# Side-chain changes in a minibinder against propanediol dehydratase

The target was the medium subunit of propanediol dehydratase from Actinomycetes.

Target sequence: MADRTITFTGETAAQPGTRSDEVVLGISPAFADFFSQTIIGLSHADVIRQILAGIEEQEVTARCIRVRHSSDLAVVAHTAAKLSGSGIGIGILSRGTSMIHQRDLPRLSSLELFPQSPLMTLETYRSIGSNAAQYAKGESPEPVPTLNDQMARPRWQAKAALLHLKETEQIRKQAKPVEVVAEFAQPSGALGS

Starting binder sequence: SEEKMRRRMKVLEMLIKMLKKEFMLQLKEHLENPKMSFKEFLEDIRDNLIKEFIEHVIYLFKD

This is the structural model for those sequences.
Amino acid sequence: MADRTITFTGETAAQPGTRSDEVVLGISPAFADFFSQTIIGLSHADVIRQILAGIEEQEVTARCIRVRHSSDLAVVAHTAAKLSGSGIGIGILSRGTSMIHQRDLPRLSSLELFPQSPLMTLETYRSIGSNAAQYAKGESPEPVPTLNDQMARPRWQAKAALLHLKETEQIRKQAKPVEVVAEFAQPSGALGS
Amino acid sequence: SEEKMRRRMKVLEMLIKMLKKEFMLQLKEHLENPKMSFKEFLEDIRDNLIKEFIEHVIYLFKD
């Protein structure tokens, strides 16, 4: 069983991309830092691996940025889109809520929105990556299918609100987005004390 | 900070409200279609719903 972890490194100032064949993945302030899992316990490492795999399947390049000044999904996604050479960005919050955005759309709009993080599976995240890359190539993919399970139970609402508050506490309001590089590590066997 | 604590207290209030709603929903479901004894139902509430709530409150105030 692989207990995969992820670290985002680099943190240089994010610059506008120039490649027309790229997608920028924007992660929220606490993603793979204060938090390590989505609301249903999917590891952030697995989530990112699937998004990146979906992009790679479409022969498009991925870049990652951390948006530090906001925990608002639309701000995270739109910031990524504006820094993307293709104009296509993905935003993801620590709890798993995600959006595919395009730089020329109004901030409160989107190409695809995934507001129900308890319904998102690893397969969903792979499809999000693939569709974002297809948009970057100027294609019109079918929207990512979502499960039609109504998870509006109070316990999920409570957990989502808690996770969003803790995400918001990690905001650095004056910090500009940074370029980050995803580094995946698997735990070695039994490590010494 | 006072603002951070104020926001945490608002979320705590919401967690309490959601706990009450979730308990009432689970109670209604049990009464309509019992799958265990009432004692076992209350033990499940203690061990899952209440435990989860306490863990959420601990996490809420974690720095």

All structures and outcomes described here were computed, not measured.

## Trial 1: M18->A

The change M18->A, in the binder's first helix, was predicted to be harmless. Methionine had rested against target P154, Q157 and A158, whereas alanine reached only P154. Binder E22 also lost its hydrogen bond to the backbone of target R155. These contacts appeared dispensable here, but with nothing gained, the starting design remained the incumbent.

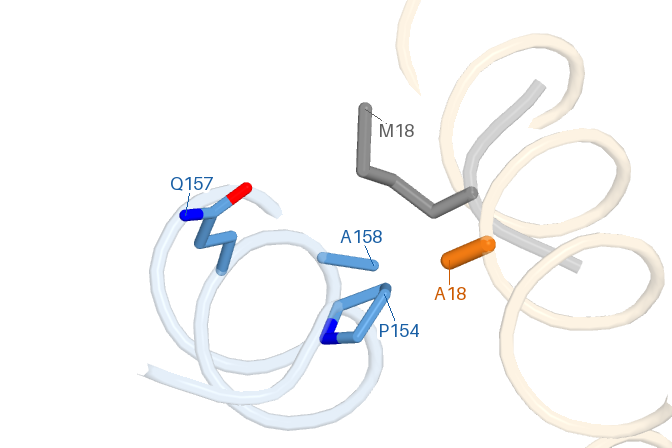
M18->A beside target P154, Q157 and A158, with the old side chain gray, the new one orange and target residues blue. Throughout, dashed lines are the polar contacts of just the one model drawn; the discussion ignores those that don't recur across predictions.

## Trial 2: L25->F

L25->F, further along that helix, ranked lower than the incumbent. Leucine had touched target R153 and P154; phenylalanine kept only R153. Binder V11 gained target L162, but binder E22 lost its contacts with target R155, and binder E29 its salt bridge to R153. The bulkier ring probably shifted the helix on the target.

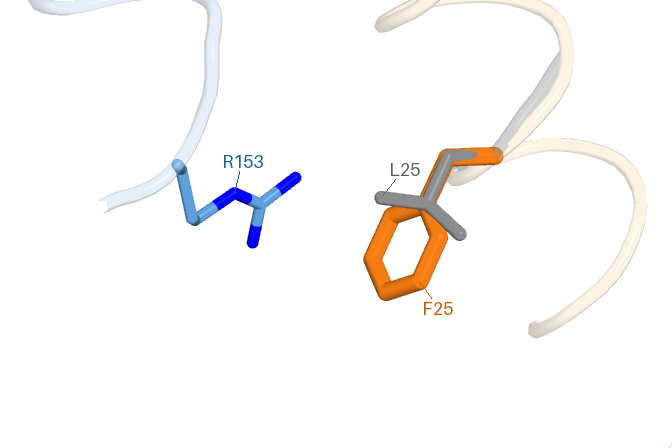
L25->F near target R153, with the old binder laid onto the new pose.

## Trial 3: E22->P

With E22->P in the first helix, the binder came out far behind in the prediction. Glutamate had formed a salt bridge with target R153, lain against P154 and R155, and hydrogen-bonded to the R155 backbone. The variant could not be placed reliably. Proline removes the charge and tends to break helices, and either effect could have been responsible.

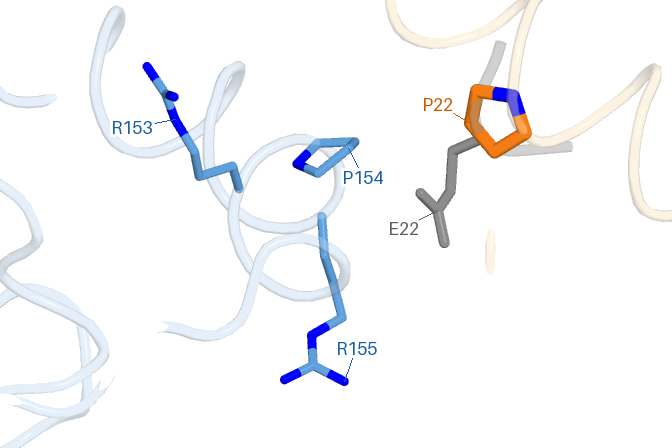
E22->P with target R153, P154 and R155.

## Trial 4: E29->D

The first-helix change E29->D was predicted to be harmful. Glutamate had paired with target R153, but aspartate made no lasting contact, and binder E22 lost its hydrogen bond to the target backbone. The charge was unchanged, so a side chain one methylene shorter apparently lacked the reach.

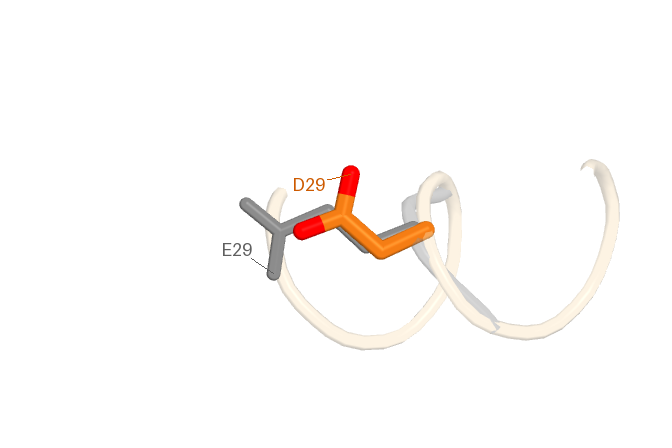
E29->D, with the old binder laid onto the new pose and no target residue near enough to draw.

## Trial 5: K4->R

Near the start of the first helix, K4->R ranked level with the incumbent and was not kept. Both residues lay against target E169, suggesting that either long, positive side chain suited this acidic neighbor.

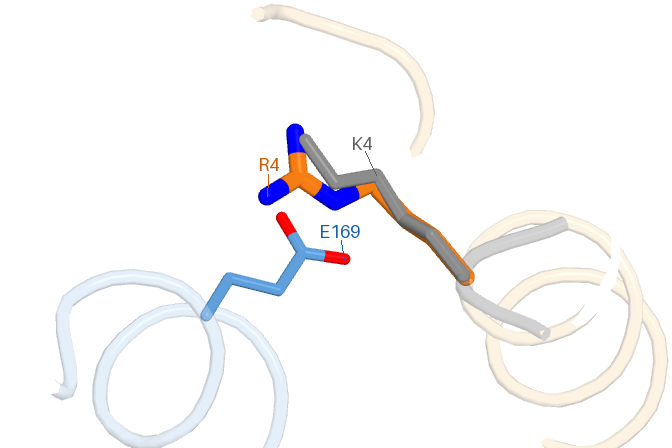
K4->R beside target E169.

## Trial 6: E22->R

E22->R was predicted to be severely damaging. The glutamate that had engaged target R153, P154 and R155 was gone, and no dependable binding arrangement emerged. Arginine, unlike proline, favors helices, so this result pointed to a need for the acid, probably compounded by repulsion from the two target arginines.

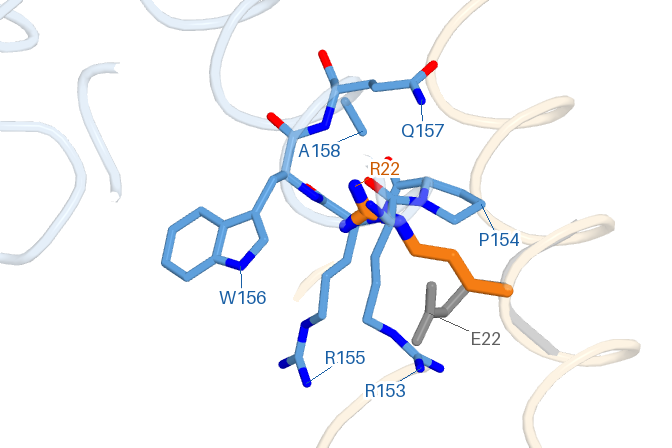
E22->R laid onto the earlier design's pose, beside target residues R153 through A158.

## Trial 7: E29->R

The binder carrying E29->R ranked far lower. A positive side chain replaced a salt-bridge partner of target R153, and the modelled placement became uncertain. Together with the aspartate variant, this suggested that binder position 29 needed both negative charge and length.

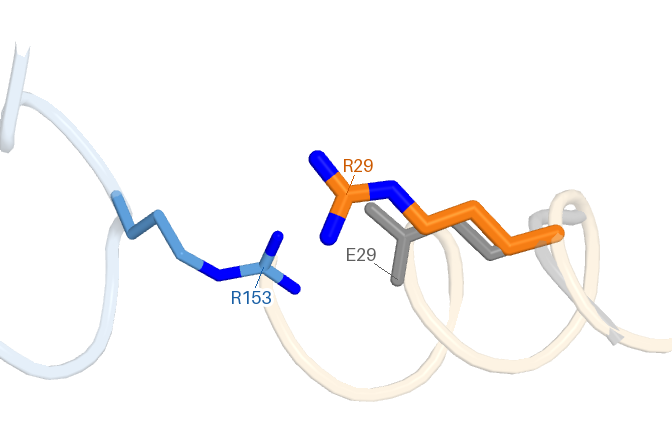
E29->R laid onto the earlier design's pose, near target R153.

## Trial 8: Q26->W

Q26->W, in the first helix, came out behind in the prediction, leaving the starting design as the incumbent. Glutamine had only grazed target R153 and R155, and the much larger tryptophan did no more. The contacts did not explain the decline.

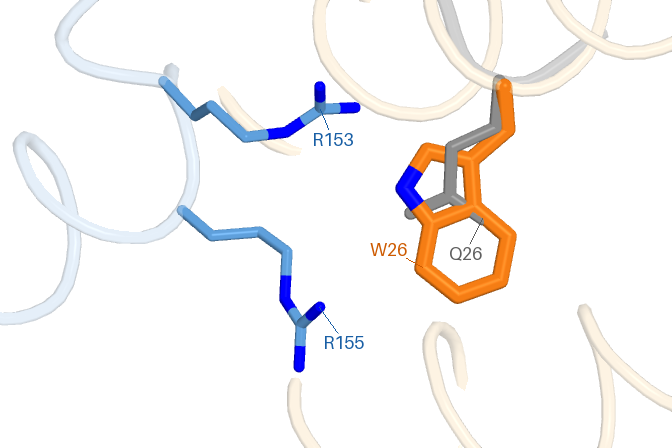
Q26->W with target R153 and R155.

## Trial 9: H56->D

In the binder's second helix, H56->D ranked higher and became the incumbent. Histidine had rested against target K159 and L162. Aspartate kept the L162 contact and formed a salt bridge with K159, which also gained a bridge to binder E52. Giving this lysine acidic partners was the likely benefit.

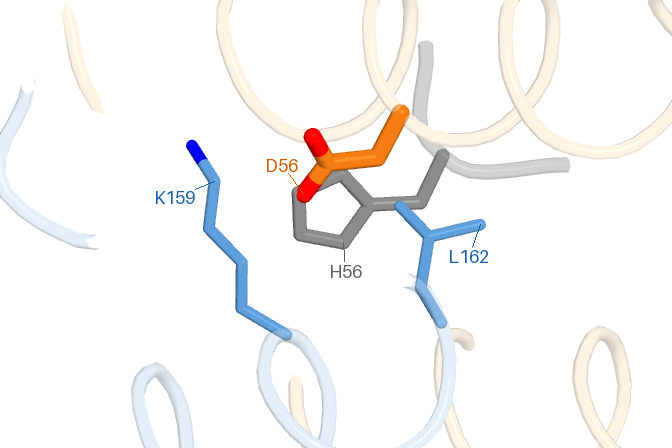
H56->D beside target K159 and L162.

## Trial 10: R8->Q

R8->Q, in the first helix, ranked far lower than the new incumbent. Arginine had formed a salt bridge with target E169 despite lying near the positive target K166; glutamine merely brushed L165 and K166. Binder K4 also lost E169, and binder E22 lost target P154 and its backbone hydrogen bond. The bridge seemingly helped seat the whole helix, outweighing any repulsion.

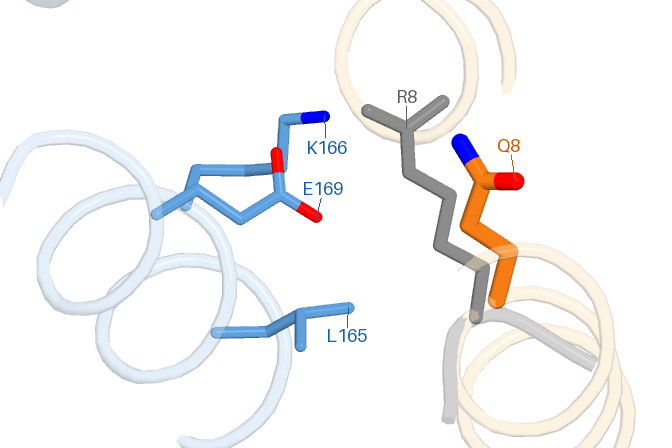
R8->Q with target L165, K166 and E169.

## Trial 11: K62->W

K62->W, in the binder's terminal loop, was predicted to be tolerated, and the incumbent stood. Both residues touched target F34 and hydrogen-bonded to target K166 through their own backbone. Such a bond requires no particular side chain, which may explain the indifference.

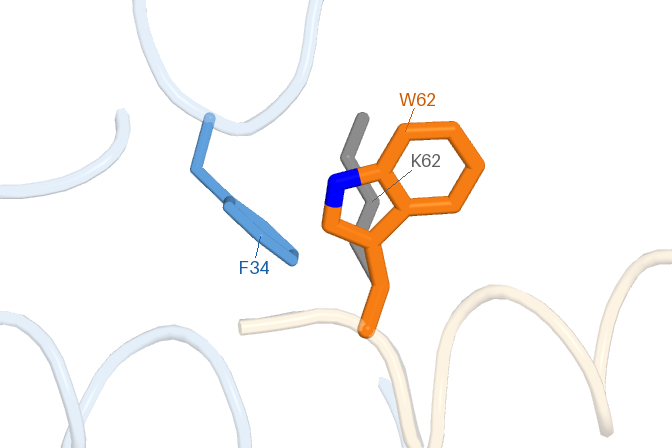
K62->W beside target F34.

## Trial 12: D56->Y

The prediction put D56->Y far behind the incumbent. Tyrosine still contacted target K159 and L162, but the salt bridges from binder positions 52 and 56 to K159 disappeared, as did binder E22's hydrogen bond to the target backbone. Aromatic packing seemed a poor substitute for charge pairing.

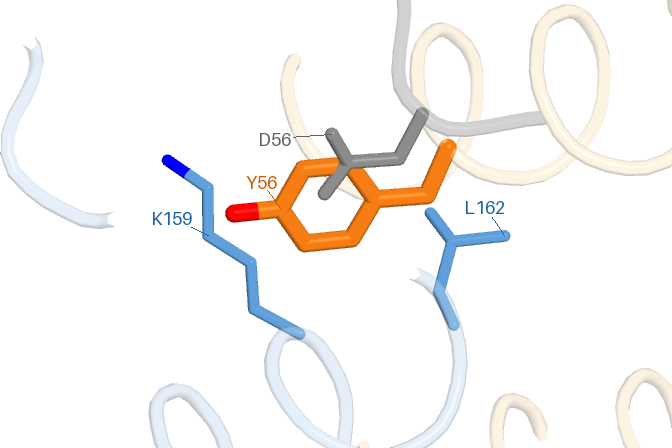
D56->Y with target K159 and L162.

## Trial 13: D56->F

D56->F ranked lower, so aspartate stayed. Phenylalanine likewise lay against target K159 and L162 while the salt bridges to K159 were lost, again implicating charge. The penalty was smaller than for tyrosine. Binder E22 kept its hydrogen bond this time, but losing it had cost nothing evident with M18->A, so the difference remained unexplained.

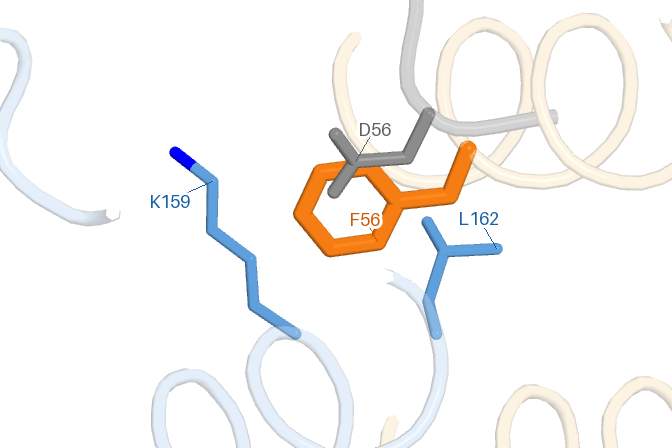
D56->F with target K159 and L162.

## Trial 14: R8->I

R8->I was predicted to be very harmful. Isoleucine could not reproduce arginine's salt bridge to target E169, and the variant had no trustworthy position on the target. Neither a polar nor a hydrophobic neutral residue had served here, which argued for a long, positive side chain.

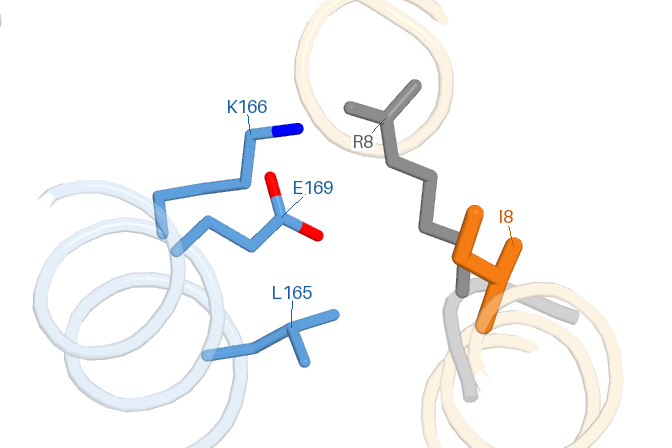
R8->I with target L165, K166 and E169.

## Trial 15: K4->R

Tried on the incumbent containing D56, K4->R again ranked about the same and was not carried forward. Arginine preserved lysine's contact with target E169 and added no other.

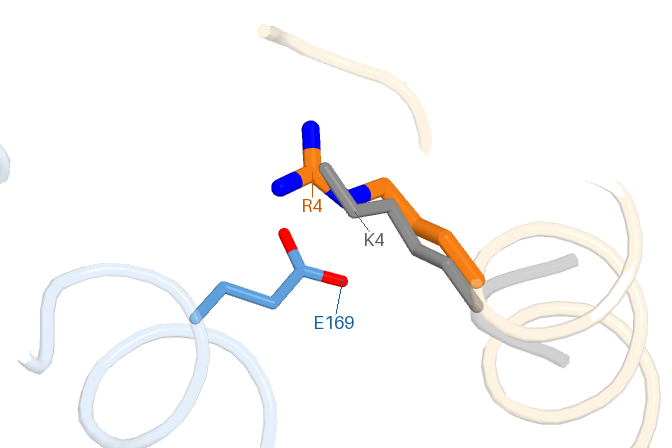
K4->R next to target E169.

## Trial 16: M14->F

M14->F, midway along the first helix, was predicted to be advantageous and joined D56 in the incumbent. Methionine had touched target A158 and A161; phenylalanine covered both and extended to Q157, which binder M18 now contacted again. The broad, rigid ring probably fitted well over the small alanines of the target helix.

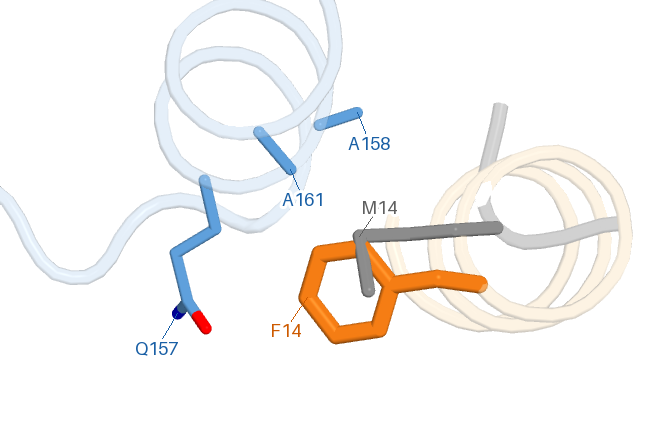
M14->F against target Q157, A158 and A161.

## Trial 17: Y59->L

Y59->L, in the second helix, came out ahead in the prediction and was kept. Tyrosine had contacted target F34, F35, L162 and K166. Leucine retained the hydrophobic partners but not K166, and binder R8 lost a contact with target L165. A smaller nonpolar residue may have suited this patch better, although no new contact accounted for the gain.

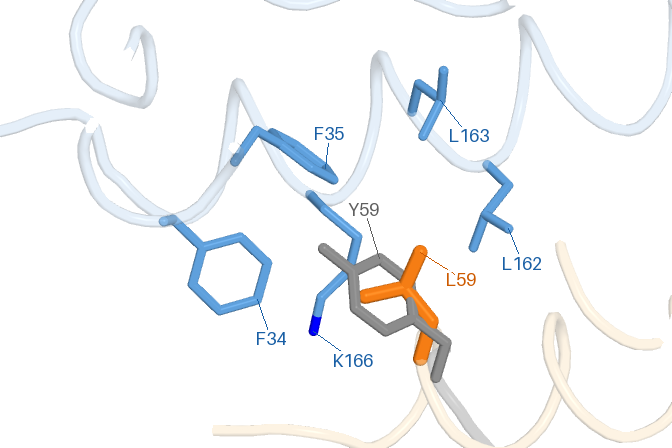
Y59->L with target F34, F35, L162, L163 and K166.

## H56->D, M14->F and Y59->L together

The best design carried these three changes. It ranked far higher than the start, and its interface was predicted with confidence.

Final binder sequence: SEEKMRRRMKVLEFLIKMLKKEFMLQLKEHLENPKMSFKEFLEDIRDNLIKEFIEDVILLFKD

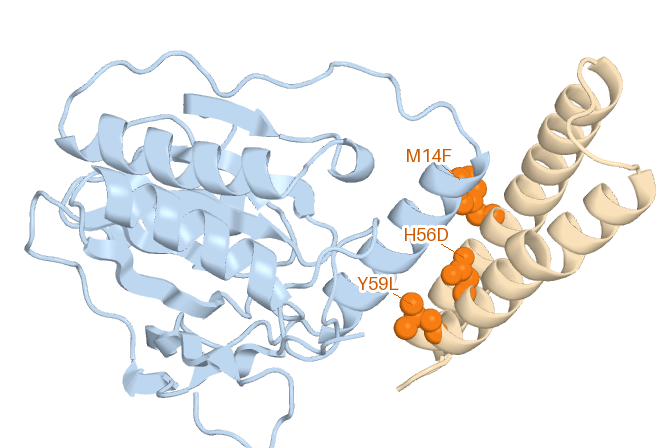
The final complex, with the target pale blue, the binder pale orange and side chains that differ from the start shown as orange spheres.

## What the predictions favored

The predictions favored acids facing the target's basic residues: binder E22 and E29 at target R153, binder E52 at target R155 and K159, and binder D56 at K159. The charges were reversed at binder R8, whose pairing with target E169 appeared similarly important.

Nonpolar preferences depended on the site. Phenylalanine was favored at binder position 14, over target A158 and A161, but leucine outranked an aromatic residue both at binder position 25 and at position 59, which faced target F34, F35 and L162. Binder positions 4, 18 and 62 tolerated the replacements tried.

The predictions argued against proline at binder position 22, positive charge at 22 or 29, a shorter acid at 29, neutral residues at 8, tryptophan at 26 and aromatic rings at 56. Added bulk helped only where it covered more of the target while leaving the salt bridges intact.